Side-chain changes in a minibinder against a nucleotide adenylyltransferase

The target was a probable nicotinate-nucleotide adenylyltransferase from a Planctomycetota bacterium.

Target sequence: MRIALFGGSFDPPHLGHVYAALHAYVVGDVDEVWVLPVAHHPYGKALSPFQQRWELARAAFGELPGVRLSDAEQDNLQGHTITLIESLMDRHPGTTWVLVGGSDTEADLINWHRGPELTKLVEVHAVPRRGYDDHPAALPELSSTLIRQYIAAGNSIHGLVPREVERLIANHRWYQLAAS

Starting binder: MKEEEELEEEKERELKEVNDIHEEMLKALRKRSDKFNEETLEKLEKIFREVHEAFKDAIEKRYDEIRKR

Modelled complex:
């Protein structure tokens, strides 16, 4: 069995993230895609509460063919991918794990925490640079940062996120500027 | 000015890349018709079309914002 792992902050998720998950499912020769909201940002940036990001991810990915949500990263407090993989291997013997990443992920994997060991445990599926990346030089500026900025400014995010994500954000008034 | 023409050329390059990525995804999906029933194929095509429109819209919005500066 081959399972793709698609980690991210999803703060909020957007259609670029949906694309990346489905790219892995259709192109990546995997049986399932597991979407895993991270416990902490890998670079120490503040994140919205995990439960908020979980609910948004459920709204974005929950009805996609071949895609499921997993909370396995919730307990990965240091954020090291190899810790996640070792835990998953214990619980799912015989599974091939495929990391979903950008075009440079496979070459960079050796440099991650315990990278030489990690490279022996996983395969990598590269999504085109433009499609899920929040990086300004990547594919369209469909990024969580942009979406949070639009909401803070009172601008519409219609068409940039799944409809259920848009509805959930509006109902809870998430990402709006706090009253002074 | 000359900057306006350079911005328009950059935008068209990005739009072409997005269109090419969309076409590649549709090809890949059609090769998987041995694994997906028709209802699933139709759902995936619809989702990819929606994502394609979102990417194009994001590009348009970004270049509109740059021009306002």

None of these binders was made or tested, so all structures and binding effects are predictions.

Round 1 combined I21V and L29F, and the pair was classed as reducing predicted affinity. The shorter V21 still rested on target Y19 but no longer reached L139, while F29 only grazed target V26, against which leucine had packed. Either loss could have been responsible. The starting binder remained the parent, the best design so far and the basis for the next change.

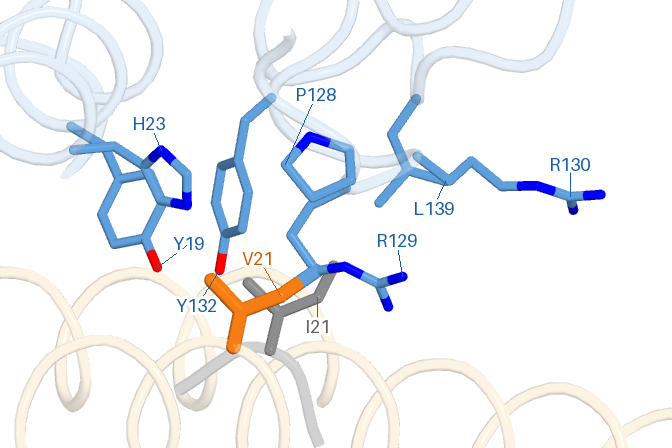
Binder change I21V near target Y19 and L139, with the old side chain gray, the new one orange and target residues blue. Throughout, dashed lines are the polar contacts of just the one model drawn; the text follows the consensus of the predictions, so the two can differ.

In round 2, the variant carrying E17R and R62T was predicted to bind as effectively as the parent. Salt bridges to target R130 and E141 disappeared. Instead, R17 lay against target R130 and hydrogen-bonded to the R129 backbone, while T62 met target P140. The binder shifted, bringing its E14 and Y63 onto target L139, which may have compensated. Neither change was kept.

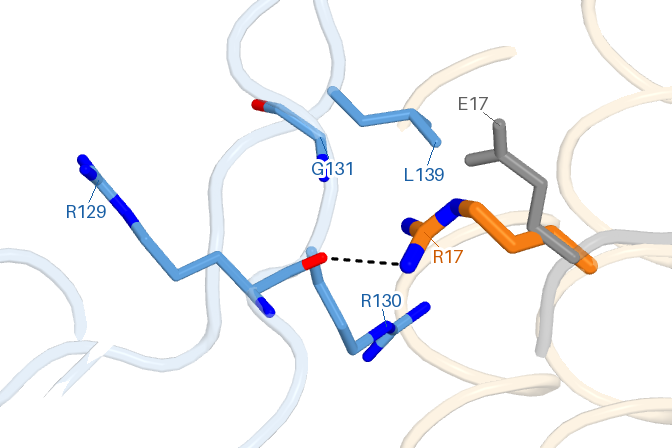
Binder change E17R beside target R129 and R130.

Round 3 introduced E17Q alone, and computed affinity roughly matched the parent's. Neutral glutamine gave up the salt bridge and merely brushed target R130 and P136, suggesting that this charge pair contributed little. The parent stayed.

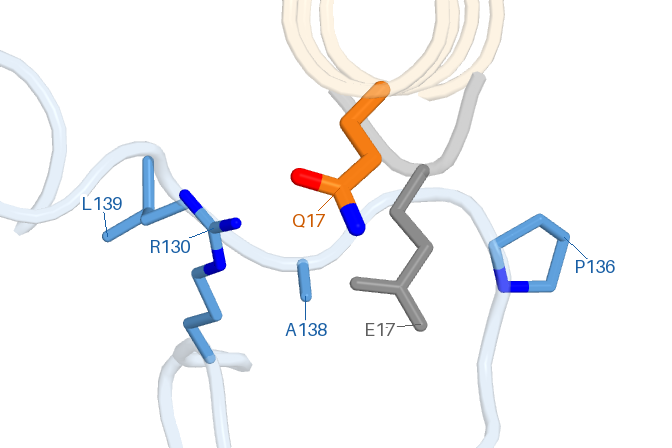
Binder change E17Q with target R130 and P136.

With E17D in round 4, predicted engagement of the target persisted essentially unchanged. Aspartate retained the charge on a shorter side chain, losing the bridge to target R130 and scarcely reaching A137. The bridge again looked dispensable, and the change was not adopted.

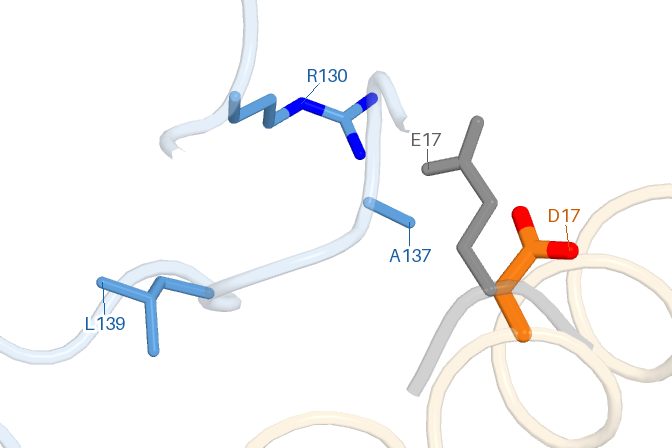
Binder change E17D near target R130 and A137.

Relative to the parent, L29K in round 5 was expected to bind worse. Lysine made little of leucine's contact with target V26, and binder M25 and R32 also lost their hold on that residue. A charged side chain was probably a poor partner for the nonpolar valine, and leucine stayed.

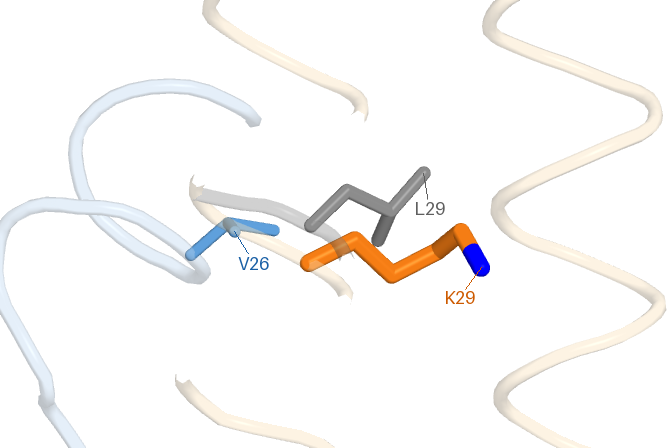
Binder change L29K next to target V26.

Round 6 tested F36W, which was classed as neutral for predicted affinity. Tryptophan preserved this loop residue's packing against target Y25 and V26 and added a hydrogen bond to Y25. Losses elsewhere, including the contact of binder M25 with target V26, may have offset the gain. The parent was retained.

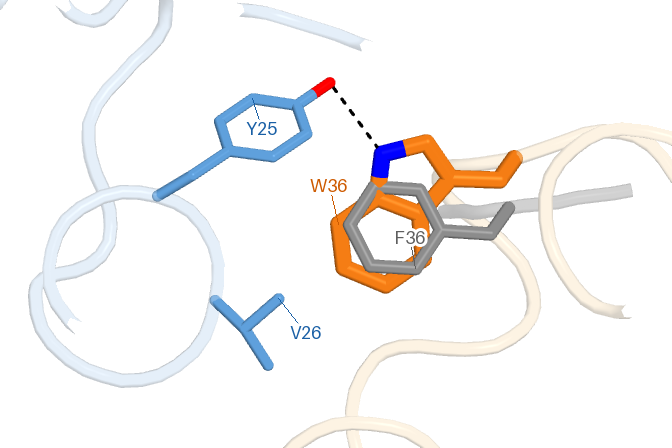
Binder change F36W with target Y25 and V26.

As a variant of the parent, R62F in round 7 was modelled as an equally effective binder. The ring exchanged a salt bridge with target E141 for packing against L139 and P140. Nonpolar contact seemed able to replace the charge pair without improving on it, and the change was set aside.

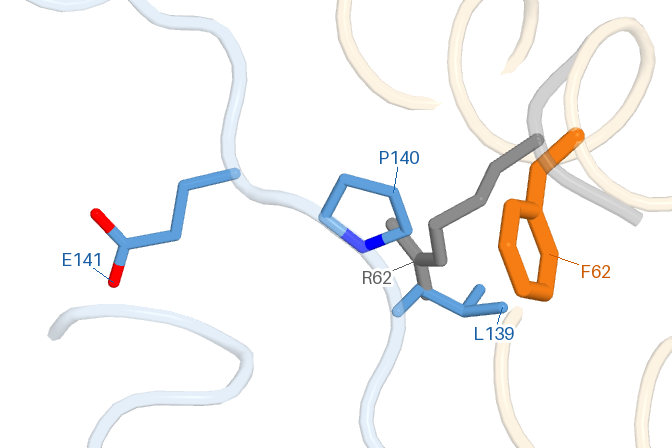
Binder change R62F beside target L139, P140 and E141.

Round 8 placed A54P in the binder's second helix, and predicted affinity decreased. Proline kept alanine's contact with target L15 and added G159, so its own contacts did not explain the decline. Lacking a backbone amide hydrogen, proline may have disturbed the helix. It was discarded.

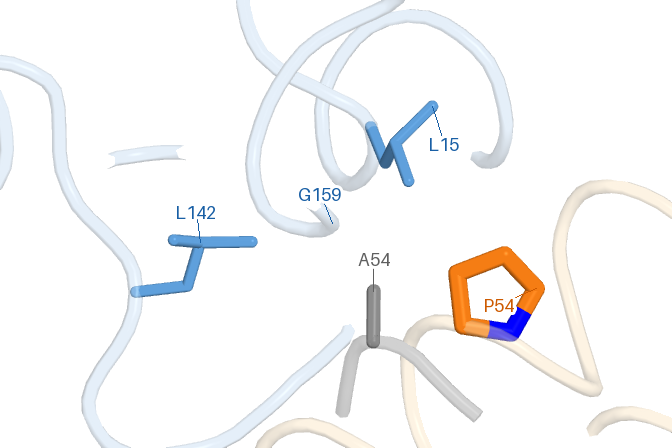
Binder change A54P near target L15 and G159.

With A28I and F55E in round 9, modelled engagement stayed about the same. Isoleucine, like alanine, only skimmed target V26 and V27. Glutamate surrendered the packing of F55 against target G16, Y19, P140 and L142 and sat near the like-charged E141. New contacts formed elsewhere, including binder K35 with target Y25, but did not readily explain why such a loss was tolerated. Neither change went forward.

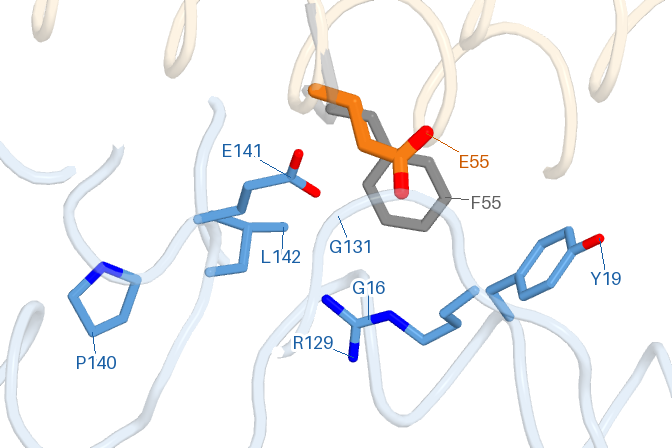
Binder change F55E among target G16, Y19, P140, E141 and L142.

Compared with the parent, F36Y in round 10 was predicted to bind about equally well. Tyrosine stayed against target Y25 but lost V26. All three aromatic residues seen at this position touched target Y25, perhaps explaining their similar results. The parent again stood.

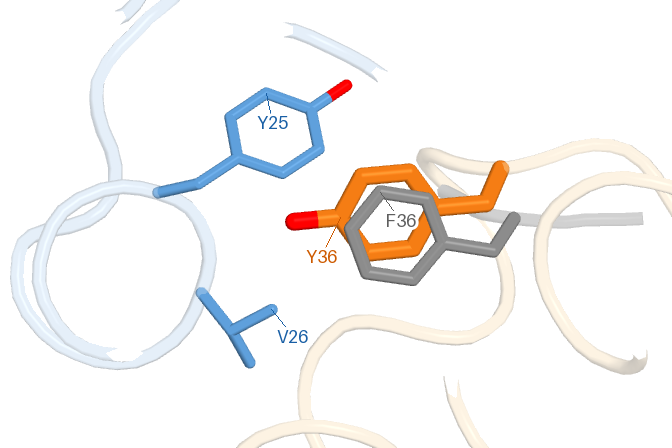
Binder change F36Y beside target Y25 and V26.

Round 11 brought A58F, classed as greatly enhancing predicted affinity. Alanine had hardly reached target E141 and L142, whereas phenylalanine extended from the second helix to pack against target P140, E141, L142, L146 and L160. The ring probably filled a largely hydrophobic hollow that a methyl group had left empty, shielding it from water. This variant became the parent.

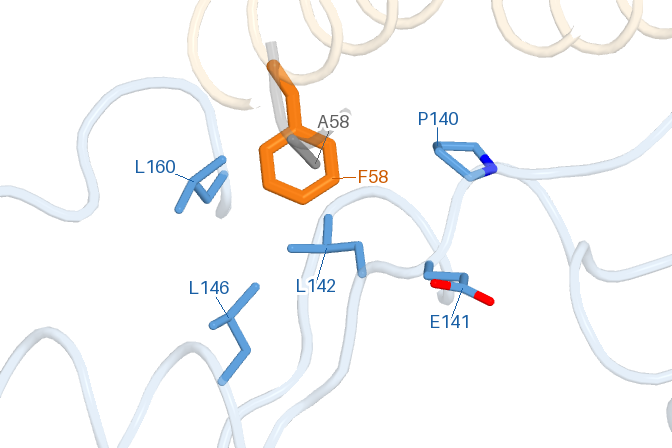
Binder change A58F among target P140, E141, L142, L146 and L160.

As a variant of this new parent, K35Y in round 12 was predicted to be a comparable binder. Lysine had formed a salt bridge with target D29 and a hydrogen bond to the V30 backbone, while tyrosine hydrogen-bonded to target D31. The polar contacts appeared to trade evenly, and lysine was kept.

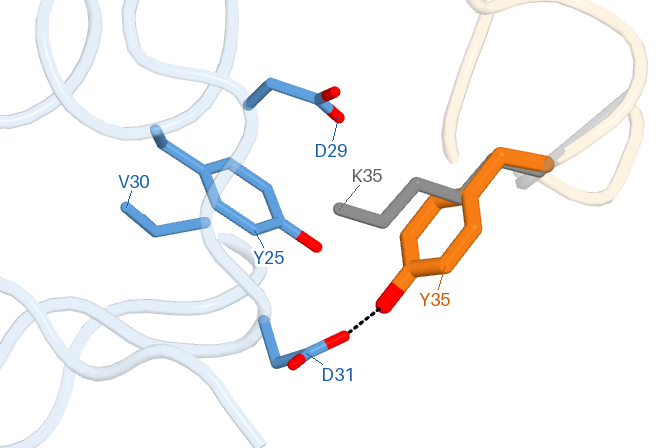
Binder change K35Y near target D29, V30 and D31.

Round 13 paired E24K with M25E, and computed affinity fell far below the parent's. K24 lost glutamate's hydrogen bond to target H23 and found no stable partner. E25 still touched target Y19 and H23 and hydrogen-bonded to Y19, but lost methionine's contact with target L22. Binder I21 also lost packing. Partly burying a carboxylate was a plausible cost, although the two changes were not separated. Both were rejected.

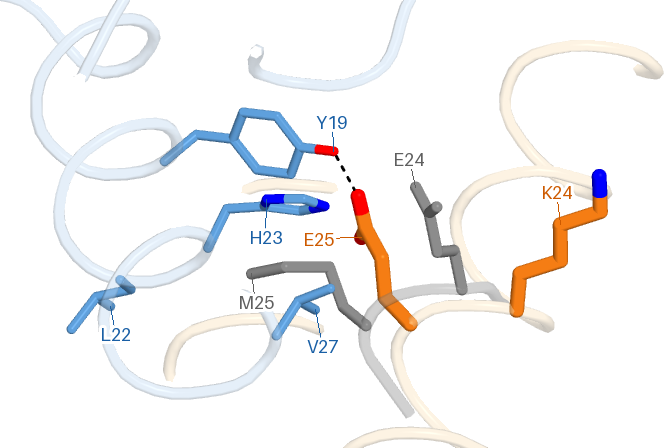
Binder changes E24K and M25E with target Y19, L22 and H23.

With D20N and I21L in round 14, predicted engagement intensified. N20 kept aspartate's contact with target A137 and added packing against P136 and a hydrogen bond to its backbone. L21 held target Y19, A137 and L139 while releasing H23 and A138. Hydrogen bonds also appeared from binder H22 to target Y19 and from binder E14 to the target E141 backbone. The first helix may have fitted better, though neither change could be credited alone. Both joined A58F in the parent.

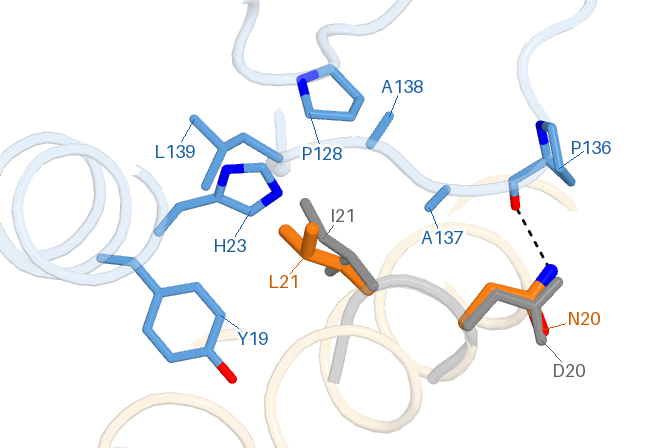
Binder changes D20N and I21L near target Y19, P136, A137 and L139.

Relative to that parent, E14F in round 15 was expected to bind worse. Glutamate had bridged to target R130 and hydrogen-bonded to the E141 backbone, whereas the ring lay on target H135 and L139. The binder shifted, and its E17 lost bonds to target R130 and the A138 backbone. Since losing bridges to R130 had been tolerated earlier, the backbone hydrogen bonds may have mattered more. The change was dropped.

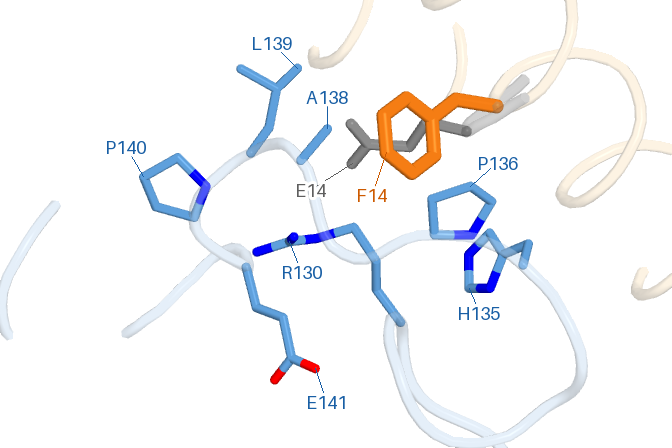
Binder change E14F with target R130, H135, L139 and E141.

The best design carried D20N, I21L and A58F and was predicted, with a confidently modelled interface, to bind far better than the starting binder.

Final binder: MKEEEELEEEKERELKEVNNLHEEMLKALRKRSDKFNEETLEKLEKIFREVHEAFKDFIEKRYDEIRKR

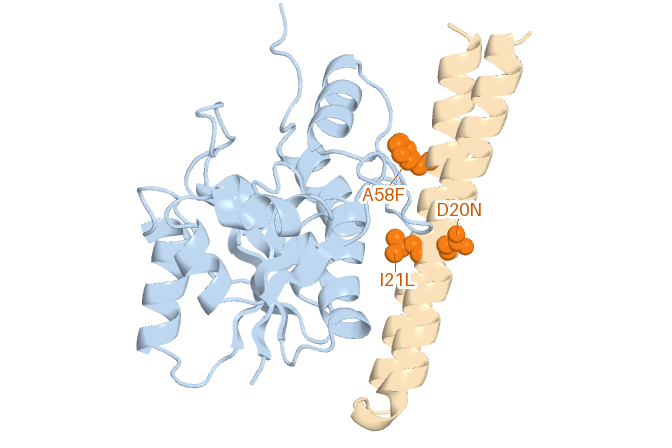
The whole final complex, with the target pale blue, the binder pale orange and side chains differing from the start as orange spheres.

Above all, the predictions favored a large hydrophobic side chain, phenylalanine, at binder position 58, against target L142, L146 and L160. They also favored N20 together with L21 beside the target's P136 to L139 loop, and nonpolar M25 and L29 along the target helix bearing Y19, L22 and V26. Binder L44, I47, F48 and V51 packed there too but were never varied. Position 36 accepted each aromatic tried, and salt bridges from positions 17, 35 and 62 were replaceable. The predictions disfavored proline at helical position 54, lysine at 29 and phenylalanine in place of E14, as well as I21V with L29F and, most strongly, E24K with M25E.